# Reshaping a minibinder for a MerR-family regulator

A histidine sits midway along the helical face of this target, a MerR-family transcriptional regulator from Bacillota, amid leucines, asparagines and phenylalanines. All structures and binding outcomes here come from computation, not measurement.

Target: MKAEQQEGCGLKTYKIGEIAKMLGISAETIRNYEKKGLICPYKEESNYRYFDIIQINHLLNLQKYQKYGYTLHEIREIMEEDSMLEVELSLENKEQDLMNAAFHLNLKLNSIHTTINCMLQAQNAKQGCFLGQRPALYRLNYQKNHELITDEEVQKELVRWLKYADLPFMSGSAQLDTMMKLEHAFDFGFCLDQKTAEFLGIQESEIVKFYKSCPAIVFYYEATPHQDMAEVSRMLMEYAQKQKLRISGESISRVIFARWGQHMEYHISHLVWVPYEKLNT

Starting binder: MTAEELLEAYLADRQAEAKDYAANIKDPLFSEEDKELNRRLYRRSKEFQEYLKKELEIEIARNK

Modelled complex:
């Protein structure tokens, strides 16, 4: 027989407000637990809810499973399970999930670390072009000039890459031929560093291209809707000529900062790599 | 590629770039501003290398 009386069954009881304060949650949250079958408080004629220490301990255990990352539905299944083995198996799966999540933080740290390094290089590049190194990259274009690529294979691959949206970086590119003609055109896409891409199982294909690590001219520019890319290309060609370098491939950028300007117009800051070869003198 | 191999590759990348930054700091053709950038990049690389070494040890222990 359940005890429906305060103190009359030998256990002190508490009102929902007292329990909510103790647990640091709302009374509505506790009512939701009752609705989902996770707790069964005692009720008097007045329909006030009363909890004894046993029910409080069930609430504390419920919170522990929520901290492990279980949904309320999953917790209900655990609390209804008669088999310690089935609960153990569930916890083993959660342990694996948590280990995978912890490992994924290392990928995020690598991404943020390299982004900060690119921002520092961009600050230096405000002084003008300098020589550096482009990392090895896998690239997926999703935009050609000013139009989205609507090919189903491209869109399907984009969904796969955006599943890890914190890892790829946004990137502009311009073909060597376009740069040599001082034309205002480039493509937009995502890049992943070689090691991260290969860990994620990304492979070169007709739509995913691999770019080797290489020496590169490095420069900074901030793209706006009205910026003339021909001026940027001219600056690059003049630097290459002065340094006795031959541009040897397409430009690739890393978007390092994007913001709305003072008038709600976009500003996209790029660190740009342009591969080169030294001219024989 | 395994999780251990990825952490090894990240560490190797940071070690290789730190060597480049150190070389640039010593290069008389680099301006003092360029050298200061490379000193900052070098310090950041060394700090991240220490973090990655600890994470690699953890990952190696998990595979035993």
């Amino acid at each position: 027989m359940k005890a429906e009386q305060q103190e009359g069954c030998g256990l002190k009881t508490y009102k929902i407000g007292e329990i909510a304060k103790m647990l640091g949650i709302s009374a509505e949250t506790i009512r939701n637990y009752e609705k989902k079958g996770l707790i069964c408080p005692y009720k008097e004629e007045s329909n006030y809810r009363y909890f004894d220490i046993i029910q409080i301990n069930h609430l504390l255990n419920l919170q522990k499973y929520q901290k492990y990352g279980y949904t309320l539905h999953e917790i209900r299944e655990i609390m209804e399970e008669d088999s310690m083995l089935e609960v153990e198996l569930s916890l083993e799966n959660k342990e694996q999930d948590l280990m995978n999540a912890a490992f994924h933080l290392n990928l995020k740290l690598n991404s943020i670390h390299t982004t900060i390094n690119c921002m520092l290089q961009a600050q230096n590049a405000k002084q003008g072009c300098f020589l550096g190194q482009r990392p090895a990259l896998y690239r997926l274009n999703y935009q050609k000039n000013h139009e989205l690529i609507t090919d189903e294979e491209v869109q399907k691959e984009l969904v796969r890459w955006l599943k890890y949206a914190d890892l790829p970086f946004m990137s502009g590119s311009a073909q060597l031929d376009t740069m040599m003609k001082l034309e205002h055109a480039f493509d937009f896409g995502f890049c992943l560093d070689q090691k991260t891409a290969e860990f994620l199982g990304i492979q070169e294909s007709e739509i995913v291209k691999f770019y080797k690590s290489c020496p590169a001219i490095v420069f900074y520019y901030e793209a706006t809707p009205h910026q003339d890319m021909a001026e940027v290309s001219r600056m690059l060609m003049e630097y290459a000529q002065k340094q006795k370098l031959r541009i040897s491939g397409e430009s690739i950028s890393r978007v390092i900062f994007a913001r709305w300007g003072q008038h709600m117009e976009y500003h996209i800051s790029h660190l740009v790599w342009v591969p080169y070869e030294k001219l024989n003198t | 590629m395994t999780a251990e191999e990825l952490l090894e590759a990240y560490l190797a990348d940071r070690q290789a770039e730190a060597k480049d930054y150190a070389a640039n700091i010593k290069d008389p053709l680099f301006s003092e501003e360029d050298k200061e950038l490379n000193r900052r990049l070098y310090r950041r690389s060394k700090e991240f290398q220490e973090y990655l070494k600890k994470e690699l040890e953890i990952e190696i222990a998990r595979n035993k």

The 64-residue binder lays two helices against this face. Below, positions up to 64 are the binder's and higher ones are the target's. Each mutant is built on and compared with the incumbent, the best design so far.

## Y21L/L37E

Problem: What follows from placing leucine in the first helix and glutamate in the second?

Solution: The mutant underperforms in silico, with no reliable pose. Tyr21 only grazed the target's Asn117, whereas Leu37 rested against Leu120 and Asn124. A charge may suit that partly greasy patch poorly, but neither replacement is isolated.

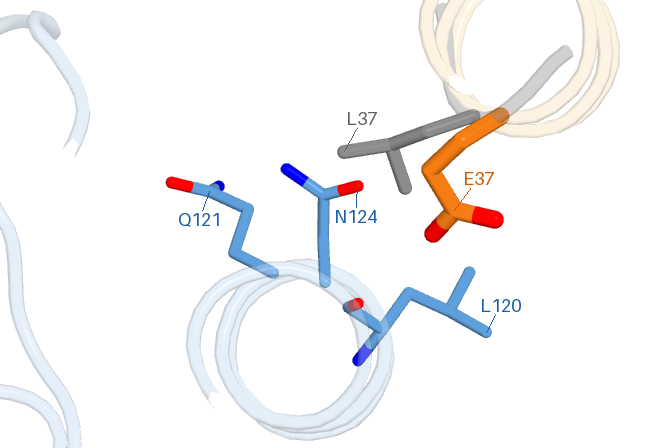
L37E overlaid on the earlier pose, with the old side chain gray, the new one orange, and target Leu120, Gln121 and Asn124 blue. In every panel, a dashed line is a polar contact in that particular model; some don't hold up in repeat predictions, and the text doesn't count them.

## K26E

Problem: Does reversing a charge in the first helix matter?

Solution: The modelled interaction is essentially unchanged. Neither lysine nor glutamate touches the target consistently, and Lys26 stays.

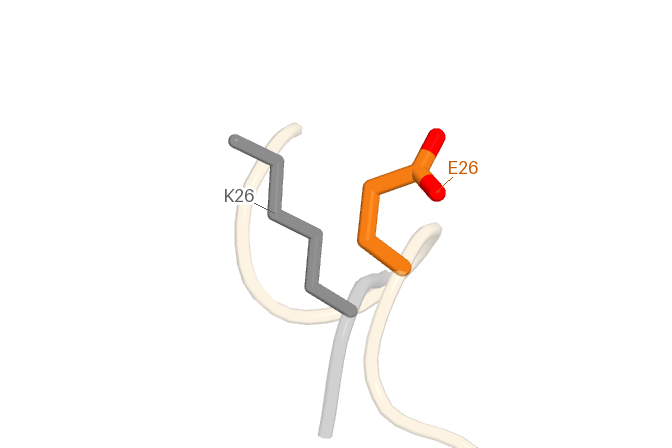
K26E, with no target residue near enough to draw.

## A3P

Problem: How does proline fare at the start of the first helix?

Solution: It is expected to help. Ala3 touched the target's Phe103; Pro3 also reaches Phe199. Proline fits a helix's first turn, and its ring plausibly suits these aromatic faces. Elsewhere, Tyr10 gains contact with Lys195, Leu37 with Phe130, and Glu59 with Phe103. A3P is carried forward.

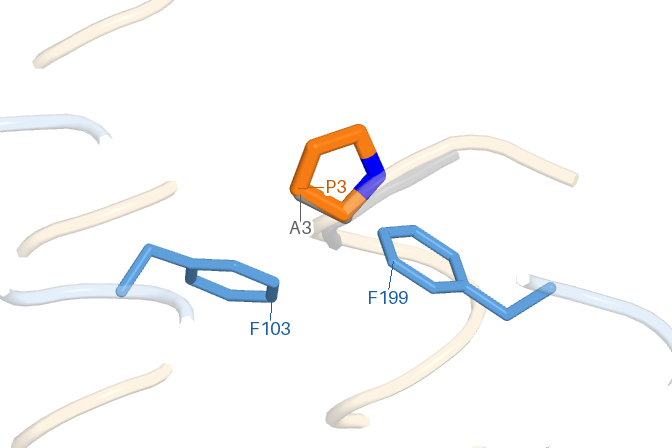
A3P beside target Phe103 and Phe199.

## R40K

Problem: Can lysine stand in for arginine in the second helix?

Solution: By the score, the two are about level. Both lie against the target's Leu120, probably through their hydrocarbon stems. Arg40 stays.

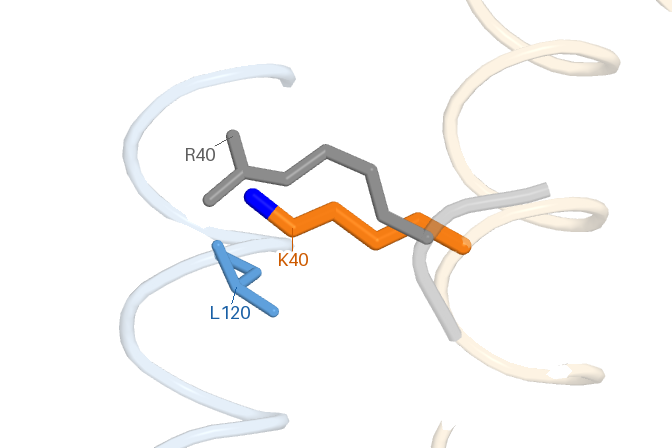
R40K beside target Leu120.

## D20M

Problem: What does trading aspartate for methionine in the first helix do?

Solution: The modelled interaction gets stronger. Asp20 had no lasting partner, while Met20 settles against Gln133 on a target strand. A longer, uncharged side chain apparently bridges the gap. D20M joins the incumbent.

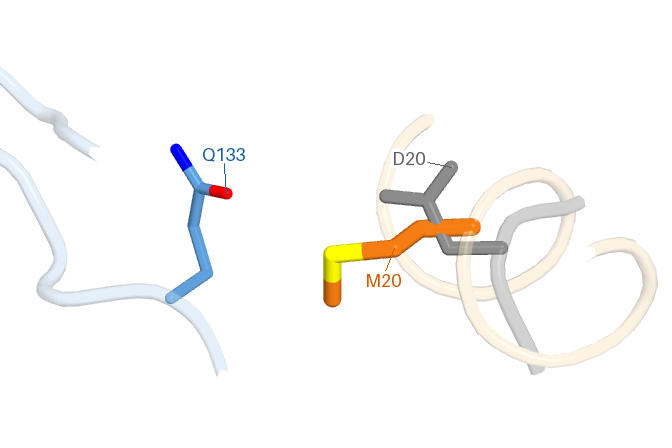
D20M beside target Gln133.

## L37I/F48Q

Problem: How does the second helix respond to a leucine isomer plus an amide in place of a ring?

Solution: The mutant is far inferior by the score. Leu37 touched Leu120, Gln121, Asn124 and Phe130; Ile37 keeps only Leu120. Phe48 covered Leu109, Asn110 and His113; Gln48 keeps only His113. Arg14 gains a hydrogen bond to His113, but Asp34 loses one to Asn124. Poorer packing at either position could be responsible.

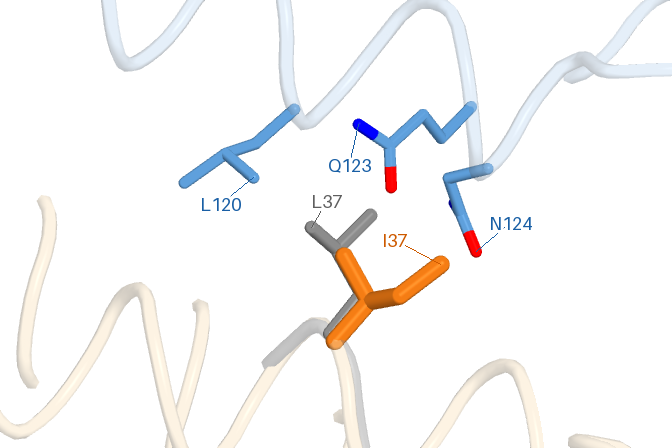
L37I near target Leu120, Gln123 and Asn124, with the old binder overlaid on the new pose.

## L7S/L41F

Problem: What if one leucine shrinks and another grows?

Solution: The binder is much less likely to bind, by the model, and its placement becomes uncertain. Leu7 lay against Phe103 and Asn106, and Leu41 against Asn117 and Gln121. Serine may leave a gap and phenylalanine may crowd its neighbours; their effects cannot be separated.

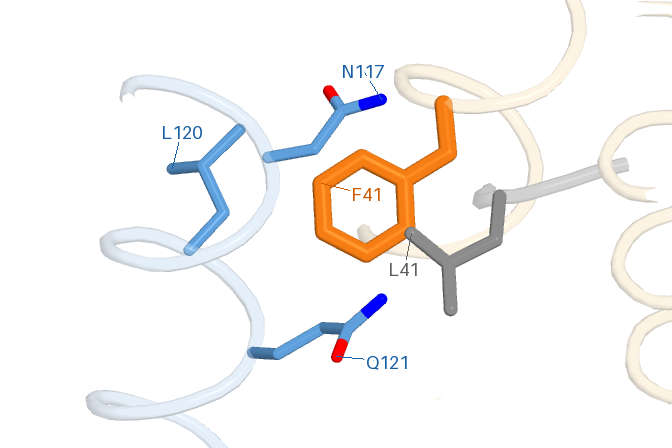
L41F beside target Asn117, Leu120 and Gln121.

## R40K, with Met20 present

Problem: Does lysine behave differently in this background?

Solution: Predicted binding again holds steady. Lysine preserves arginine's contact with Leu120, and the incumbent stands.

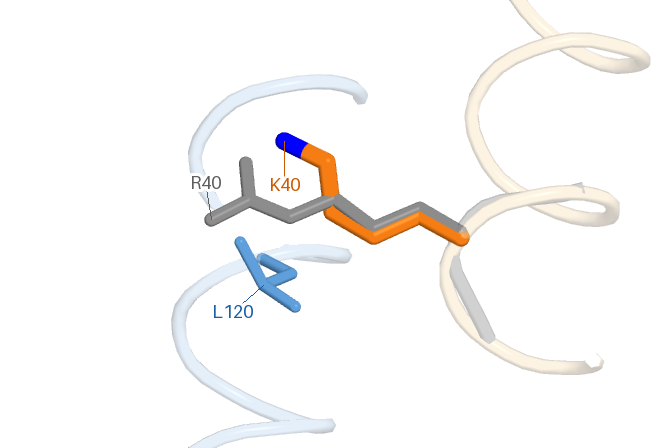
R40K next to target Leu120.

## F48N

Problem: What does asparagine do in place of the second helix's central phenylalanine?

Solution: It is expected to hurt. Asn48 still touches His113 but gives up Leu109 and Asn110. This single replacement suggests that a small polar group cannot match the ring's broad nonpolar cover.

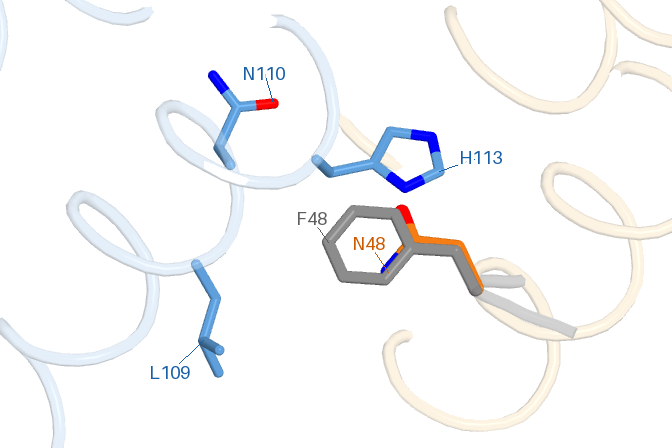
F48N facing target Leu109, Asn110 and His113.

## R44D/F48L

Problem: How do aspartate and leucine fare a helical turn apart?

Solution: The mutant underperforms badly in silico and lacks a dependable pose. Arg44 hydrogen-bonded to His113, including its backbone, and to Asn117, while leaning on His113 and Ile116. Aspartate lacks that reach and those donor groups, and leucine offers less surface than Phe48. Either loss might explain the result.

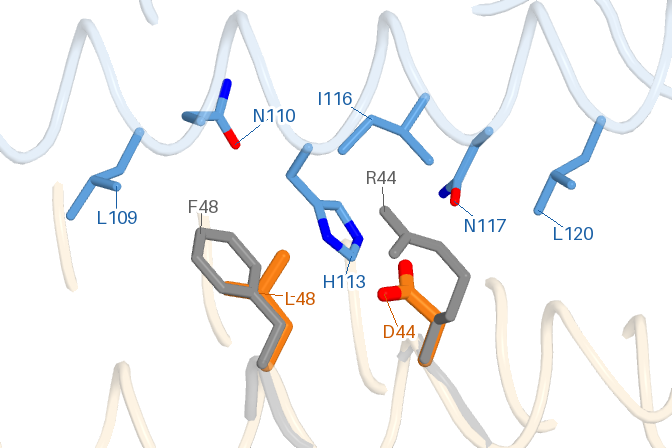
R44D/F48L overlaid on the earlier pose, near target Leu109, Asn110, His113, Ile116, Asn117 and Leu120.

## E33Y

Problem: What comes of an aromatic ring early in the second helix?

Solution: The modelled interaction hardly changes. Glu33 merely brushed Asn124 and Gln127, and Tyr33 rests against both. Extra contact with these polar side chains seems worth little, so Glu33 remains.

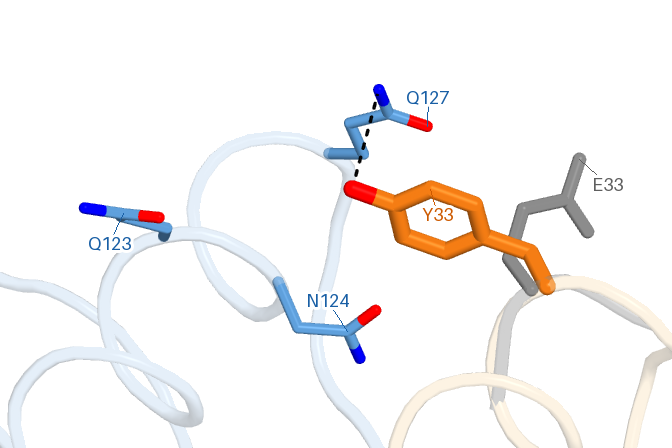
E33Y near target Gln123, Asn124 and Gln127.

## E55D

Problem: Does shortening an acid late in the second helix matter?

Solution: The modelled interaction gets much weaker. Local contacts do not explain why: Asp55, like Glu55, touches and hydrogen-bonds to Asn106. Farther off, Leu6 loses Phe103 and Leu107, while Tyr10 gains Leu107. Aspartate's shorter reach or poorer helix propensity may shift the binder.

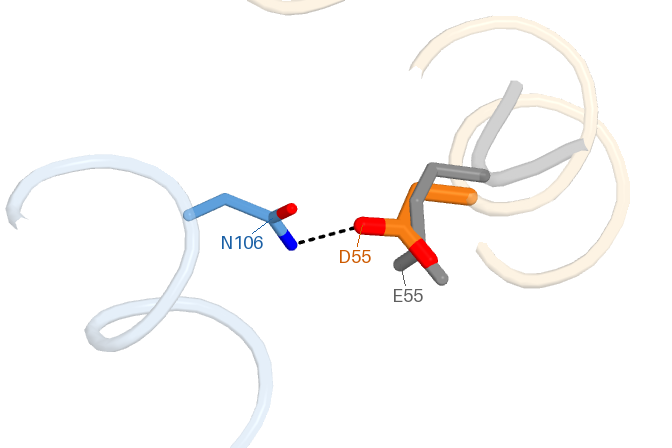
E55D beside target Asn106.

## E8R/R40K

Problem: What happens when a charge reversal in the first helix accompanies lysine at position 40?

Solution: The pair outperforms the incumbent in silico, and both are kept. Lys40 retains the Leu120 contact, and neither Glu8 nor Arg8 steadily touches the target. R40K alone was neutral in this background, which points to E8R or the combination. The contacts offer no mechanism.

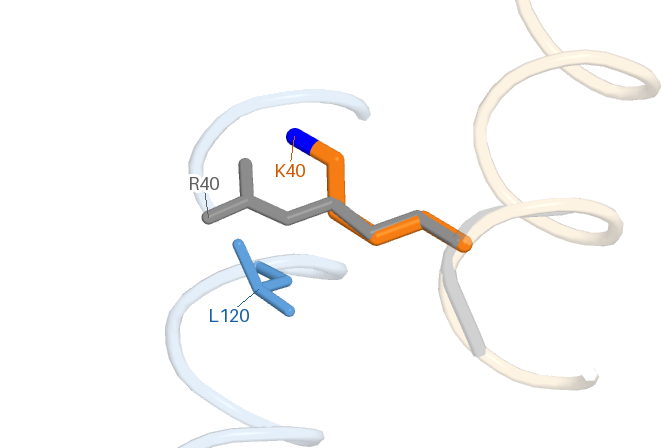
R40K against target Leu120.

## E55Q

Problem: What if position 55 keeps its length but loses its charge?

Solution: The mutant is about as likely to bind, by the model. Gln55 only skims Asn106, so glutamate's charge and hydrogen bond appear dispensable. Read alongside E55D, this suggests length or helix preference matters more. Glu55 stays.

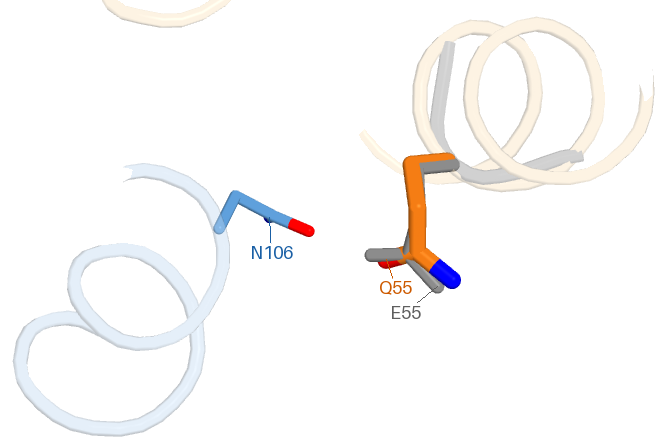
E55Q beside target Asn106.

## P3A

Problem: What does restoring alanine at position 3 do?

Solution: The reversion is inferior by the score. Ala3 holds Phe103 but loses Phe199, supporting the idea that proline's wider contact is useful. Pro3 is retained.

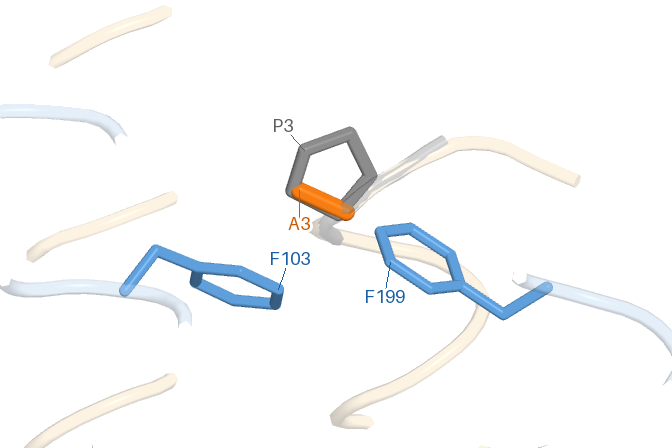
P3A beside target Phe103 and Phe199.

## L37A

Problem: How does trimming Leu37 to a methyl group play out?

Solution: It is expected to hurt considerably. Ala37 loses Leu120, Gln121 and Phe130 and scarcely reaches Asn124. Leu41 picks up Leu120 and Glu33 hydrogen-bonds to Gln127, but Met20 leaves Gln133. Leucine's bulk seems to anchor this end of the interface.

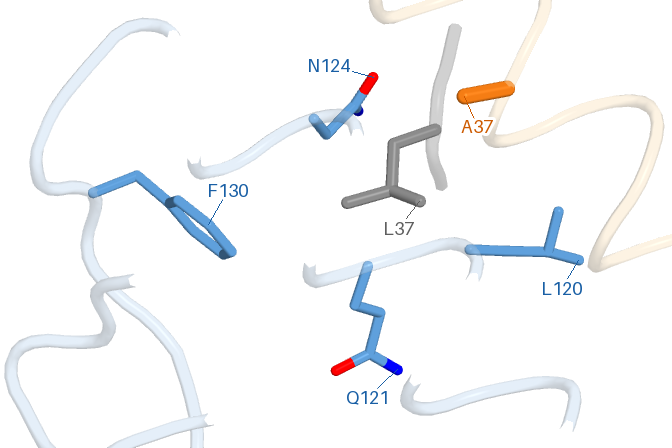
L37A facing target Leu120, Gln121, Asn124 and Phe130.

## The final design

The best design carries A3P/E8R/D20M/R40K. It is far superior to the start by the score, and its interface is predicted with confidence.

Final binder: MTPEELLRAYLADRQAEAKMYAANIKDPLFSEEDKELNRKLYRRSKEFQEYLKKELEIEIARNK

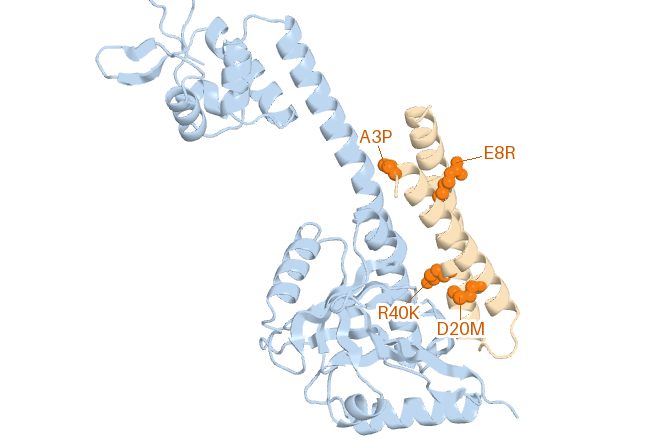
The final complex, with the target pale blue, the binder pale orange, and side chains that differ from the start as orange spheres.

## What the target wants

The predictions favor nonpolar cover along the site: proline at binder position 3 against Phe103 and Phe199, methionine at 20 against Gln133, leucine at 37 against Leu120 and Phe130, and phenylalanine at 48 over Leu109, Asn110 and His113.

Leu7, Leu41 and the hydrogen-bonding Arg44 look worth preserving, though each was changed only in a pair. Leu6's packing, Tyr10's hydrogen bond to Thr196 and Asp13's salt bridge with Lys195 persist in the model but were never varied.

Position 55 accepts glutamate or glutamine, and positions 26, 33 and 40 tolerate the replacements tried. Arg8 is favored alongside Lys40, for unclear reasons. The predictions argue against alanine at 3 or 37, a small polar residue at 48, and aspartate at 55.